Biochemist: The target is a CENP-V/GFA domain-containing protein from Aspergillus, with this sequence: MPLSGHCLCKAVTYTVDVDAPLIVGYDHCDDCQRQSGSTYSLVAVVPKDKLTVKGPIKKWSGTGSSGHAVHRLFCSDCGSPIAHDPDAAPEIIALKAGTFDTEIKKNLKPDTEIWTVSKLPFCQEHLEKPFKNMPE

The starting design is a 73-residue minibinder: DPLADEELWAEFRRVLTAHYAFIESRDVEDIEERRERIARMLRRLIRVVKKNPDQPSAPEILSIAEKWLSLLQ

How does it sit?

Structural biologist: Every structure and binding verdict here comes from computation, not measurement. The binder's first helix lies across target L22, I23, I114 and P135, and the following loop meets target S65 and W115. Helix 2 borders the target's C-terminal tail, while helix 3 covers its A88 to E91 loop.

Biochemist: The first trial is R34E. How should it rank against the start?

Structural biologist: Above it, by prediction, so it becomes the parent. In helix 2, arginine hydrogen-bonds to target N133, whereas glutamate only grazes M134. Binder E24 gains a hydrogen bond to target H84, but the contacts don't clearly explain the benefit.

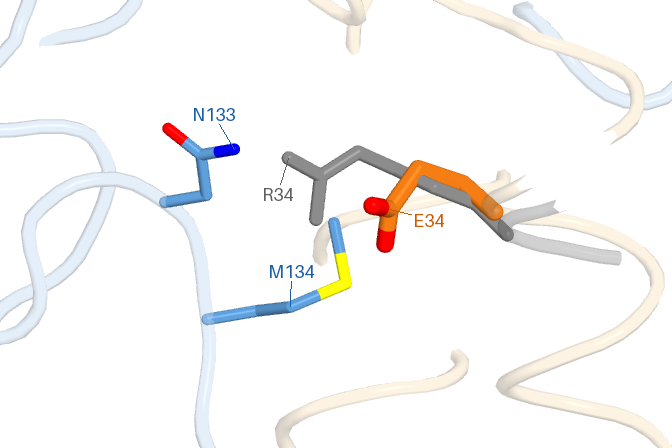
R34E beside target N133 and M134, with the old side chain gray, the new one orange and target residues blue. Throughout, dashed lines are the polar contacts of just the one model drawn; the description keeps to bonds found in a majority of the models.

Biochemist: What's the predicted outcome of T17I with R26K?

Structural biologist: No meaningful shift, so the parent stays. In helix 1, isoleucine adds target I23 and T112 to threonine's contact with P135. In the loop, lysine loses arginine's salt bridge to target D31. The effects may cancel, or both may be small.

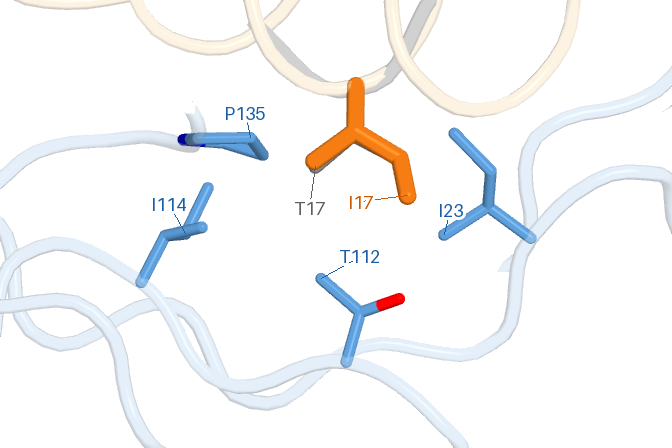
T17I with target I23, T112, I114 and P135.

Biochemist: Is H19Y expected to increase affinity?

Structural biologist: No change is expected. Both rings hydrogen-bond from helix 1 to the backbone of target A88. Tyrosine also rests against A88 and A89, apparently to little advantage.

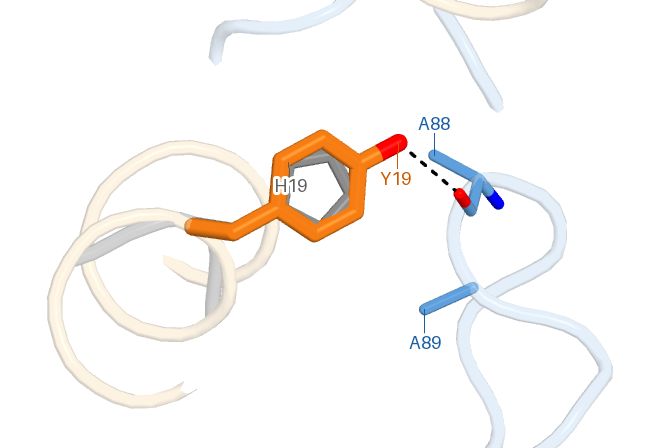
H19Y with target A88 and A89.

Biochemist: Where does T17I alone rank?

Structural biologist: Level with the parent in the prediction, so it isn't kept. The more hydrophobic side chain again reaches target I23 and T112 as well as P135, but that is not enough by itself.

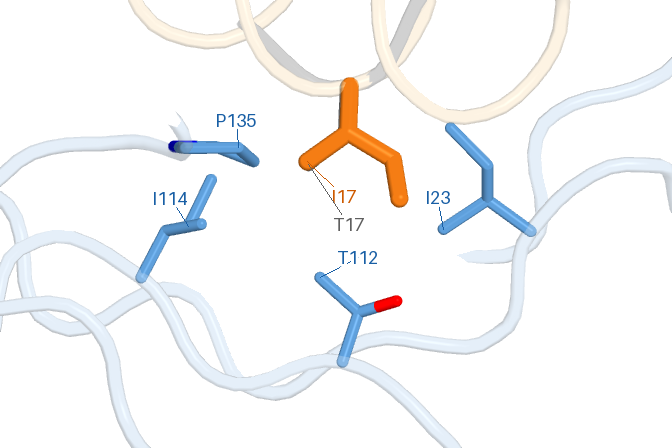
T17I near target I23, T112 and P135.

Biochemist: What comes of R14Y with A21F?

Structural biologist: A reduction in predicted binding. Both sit in helix 1. Tyrosine keeps arginine's hydrogen bond to the backbone of target E136. Phenylalanine reaches target D27, V43 and I114, but loses alanine's contacts with W115 and M134, including a backbone hydrogen bond to W115. I suspect the ring is too bulky, though neither swap is isolated.

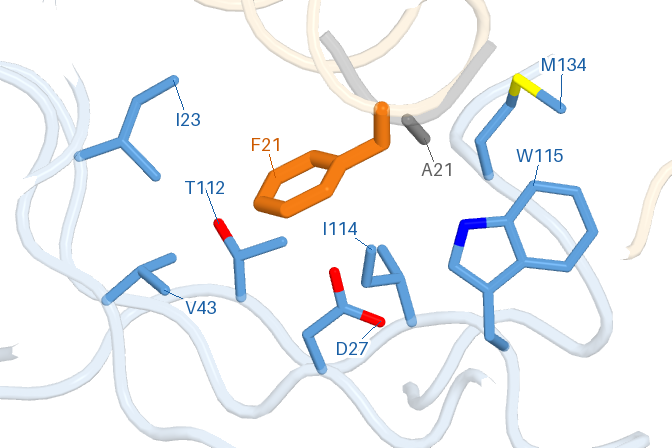
A21F among target D27, V43, I114, W115 and M134.

Biochemist: Should R13K raise affinity?

Structural biologist: No change is expected. Lysine keeps the hydrogen bond from helix 1 to the backbone of target L22 but drops the salt bridge with D111, so that bridge looks dispensable.

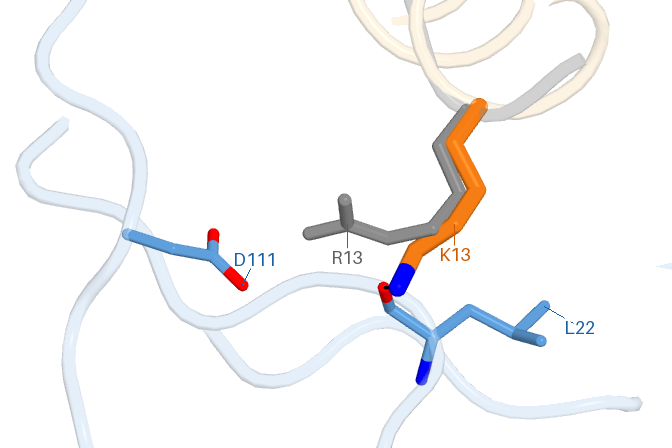
R13K with target L22 and D111.

Biochemist: How should I23T rank?

Structural biologist: Level with the parent, as modelled. At the end of helix 1, the smaller, more polar threonine holds on to target S66 and A88 while releasing P86 and A89. The position seems to tolerate some trimming.

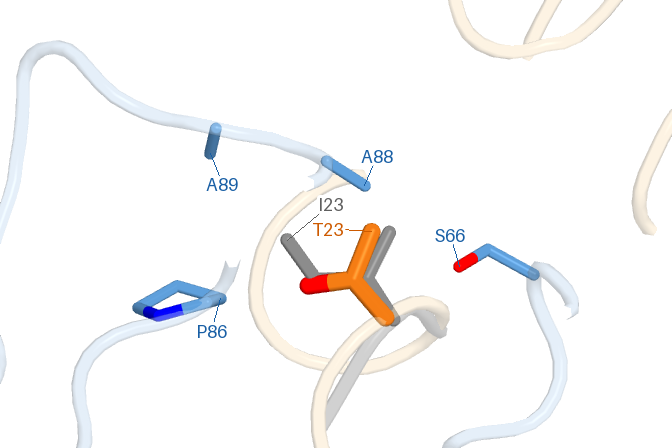
I23T with target S66, P86, A88 and A89.

Biochemist: What's the outcome of L71E?

Structural biologist: A large predicted reduction. In helix 3, leucine nestles against target A88 and P90, and its backbone hydrogen-bonds to H68. Glutamate merely brushes H68, and binder H19 loses its bond to target A88. A charge probably suits this nonpolar patch poorly.

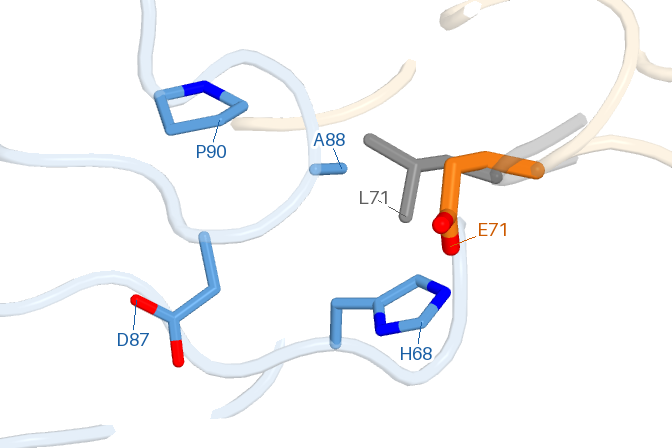
L71E with target H68, D87, A88 and P90.

Biochemist: Is D27L expected to strengthen binding?

Structural biologist: No, a decrease is expected. The binder's loop aspartate hydrogen-bonds to target S118 and the backbone of D30, and touches C29 and W115. Leucine contacts C29 and D30 but cannot make those bonds, which likely accounts for the loss.

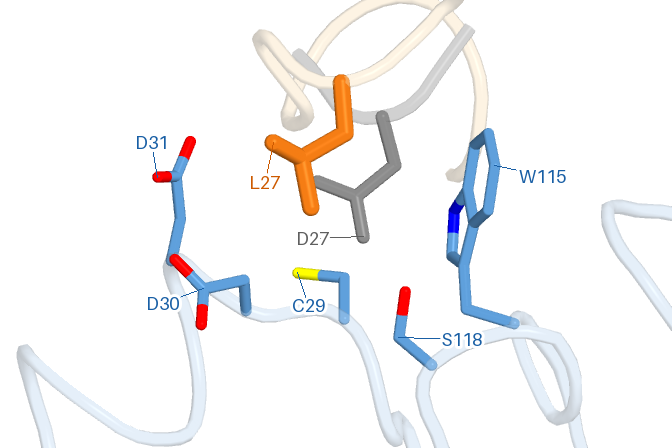
D27L with target C29, D30, W115 and S118.

Biochemist: Where does W68R rank?

Structural biologist: Far below the parent in the prediction. This helix 3 tryptophan lies against target A89 and hydrogen-bonds to E91. Arginine forms a salt bridge with E91 but leaves A89, and binder L16 and H19 lose their contacts with target I92 and A88. Charge pairing seems a poor substitute for the broad ring.

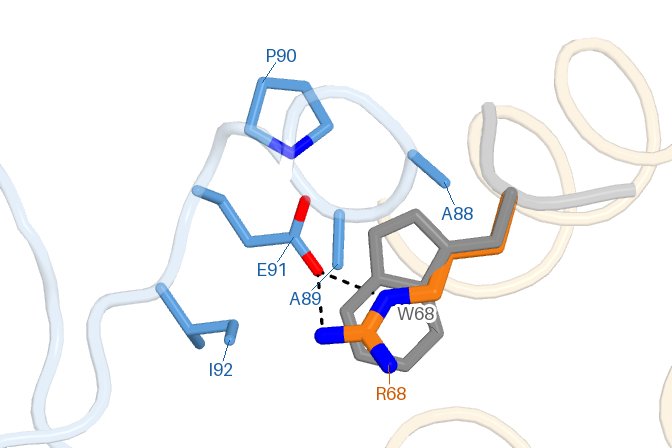
W68R beside the target's A88 to I92 stretch.

Biochemist: What does F22L do to binding?

Structural biologist: The model gives a reduction. From helix 1, phenylalanine spans target S65, S66 and M134, while leucine reaches only M134. Hydrophobicity alone apparently cannot replace the ring's reach.

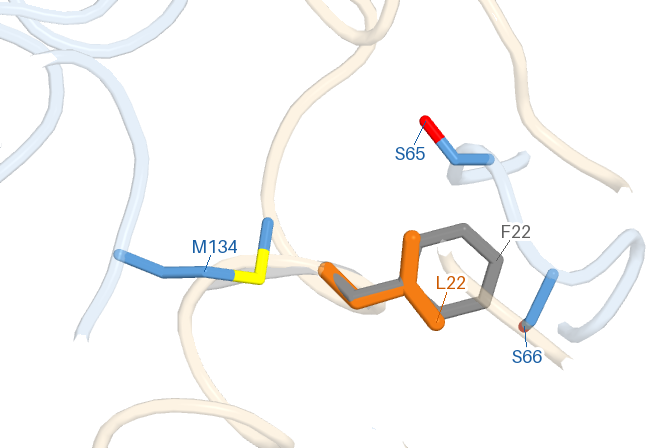
F22L with target S65, S66 and M134.

Biochemist: Should A18K with M41P increase affinity?

Structural biologist: No, a large decrease is expected. In helix 1, lysine trades alanine's contact with target M134 for E136, keeping P135. Proline gives up methionine's contact with E136 and may distort helix 2. Binder R13 and R14 also lose bonds to the target. Either swap could be responsible.

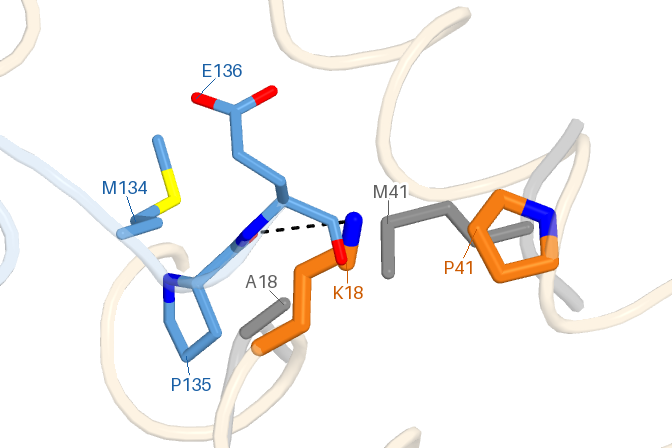
A18K and M41P near target M134, P135 and E136.

Biochemist: How should E24Y with E34F rank?

Structural biologist: Below the parent, by prediction. At the end of helix 1, tyrosine contacts target V70, H84 and P86 but forfeits glutamate's salt bridge with R72. Phenylalanine at 34 settles against target W115, N133 and M134, while binder F22 loses its contact with that methionine. The new rings may disturb better interactions, but their effects can't be separated.

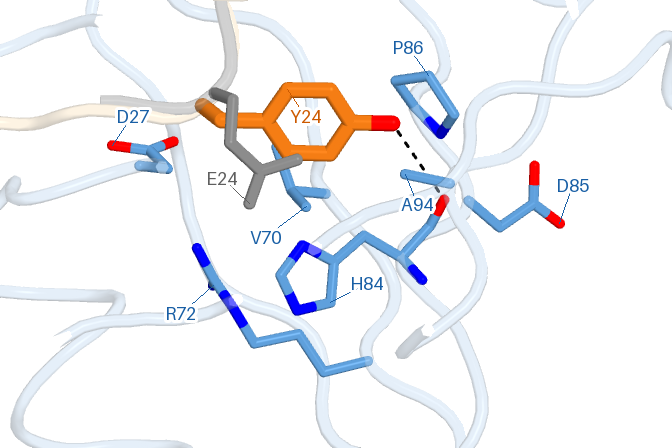
E24Y with target V70, R72, H84 and P86.

Biochemist: What's the outcome of A21D with I23V?

Structural biologist: A predicted reduction. Aspartate brings a negative charge close to target D27, and alanine's backbone hydrogen bond to W115 disappears. Valine keeps the isoleucine's contacts except target A89. Since threonine is tolerated at 23, I suspect the aspartate, without proof.

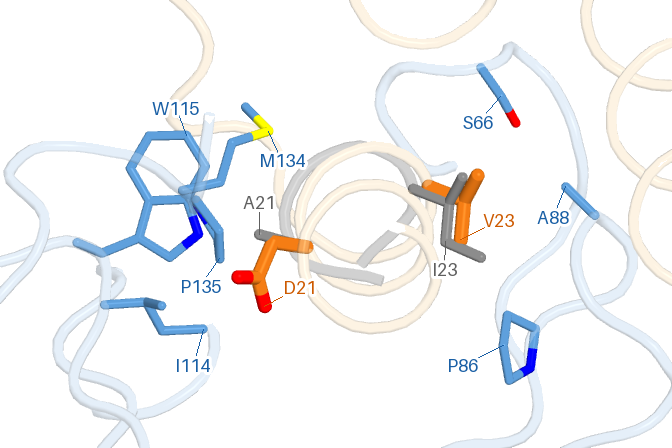
I23V and A21D with target S66, P86, A88, I114, W115 and M134.

Biochemist: Is T17I with V28A expected to increase affinity?

Structural biologist: Yes, an increase is expected, and this becomes the parent. Isoleucine again touches target I23, T112 and P135. In the loop, alanine eases away from target W115, while binder S25 gains a hydrogen bond to W115 and binder R35 one to the backbone of target S65. Perhaps the smaller residue lets the loop settle. T17I alone is neutral, so V28A seems to matter, though it may need its partner.

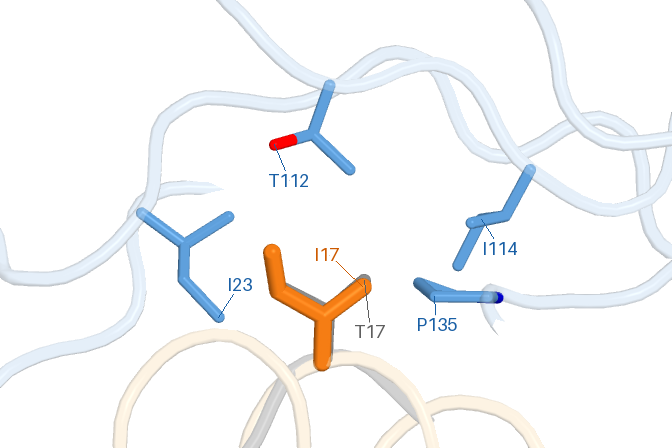
T17I against target I23, T112, I114 and P135.

Biochemist: How does H19Y rank on this parent?

Structural biologist: Level again in the prediction, so histidine stays. Tyrosine preserves the bond to the backbone of target A88, and its added contact with A88 and A89 still brings no evident gain.

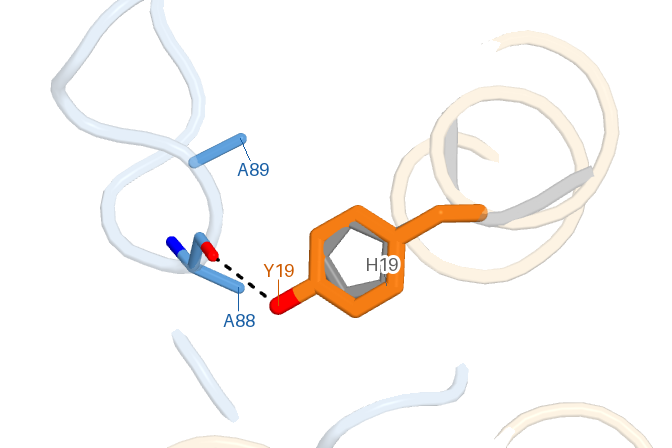
H19Y beside target A88 and A89.

Biochemist: What's the outcome of E32D?

Structural biologist: No meaningful predicted shift. Neither acid has a lasting contact with the target from this spot in helix 2, so shortening it probably matters little.

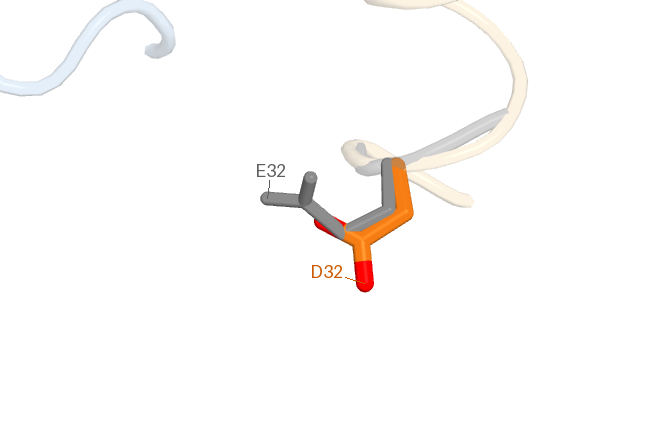
E32D, with no target residue close enough to draw.

Biochemist: Which design is best overall?

Structural biologist: The one carrying T17I, V28A and R34E, which has a confidently modelled interface and is predicted to bind better than the start: DPLADEELWAEFRRVLIAHYAFIESRDAEDIEEERERIARMLRRLIRVVKKNPDQPSAPEILSIAEKWLSLLQ

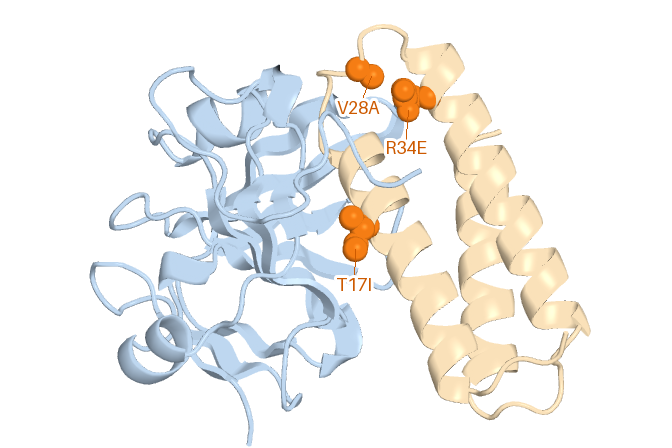
The final complex, with the target pale blue, the binder pale orange and the changed side chains as orange spheres.

Biochemist: So what does this target want from a binder?

Structural biologist: The predictions favor tryptophan at binder 68 and leucine at 71 over the target's A88 to E91 loop; the charged replacements at either position cost heavily. They favor phenylalanine at 22 to span target S65, S66 and M134, and a hydrogen-bonding aspartate at 27 facing target D30 and S118. Glutamate is preferred to arginine at 34, and isoleucine at 17 helps when paired with alanine at 28. Binder positions 13, 19, 23 and 32 accept the single swaps tried.

On the weaker evidence of paired swaps, keep binder 21 small and uncharged beside target W115, and avoid combining lysine at 18 with proline at 41, or aromatic rings at 24 and 34. Extra contacts alone often bring no predicted gain, especially when they cost an existing hydrogen bond or salt bridge.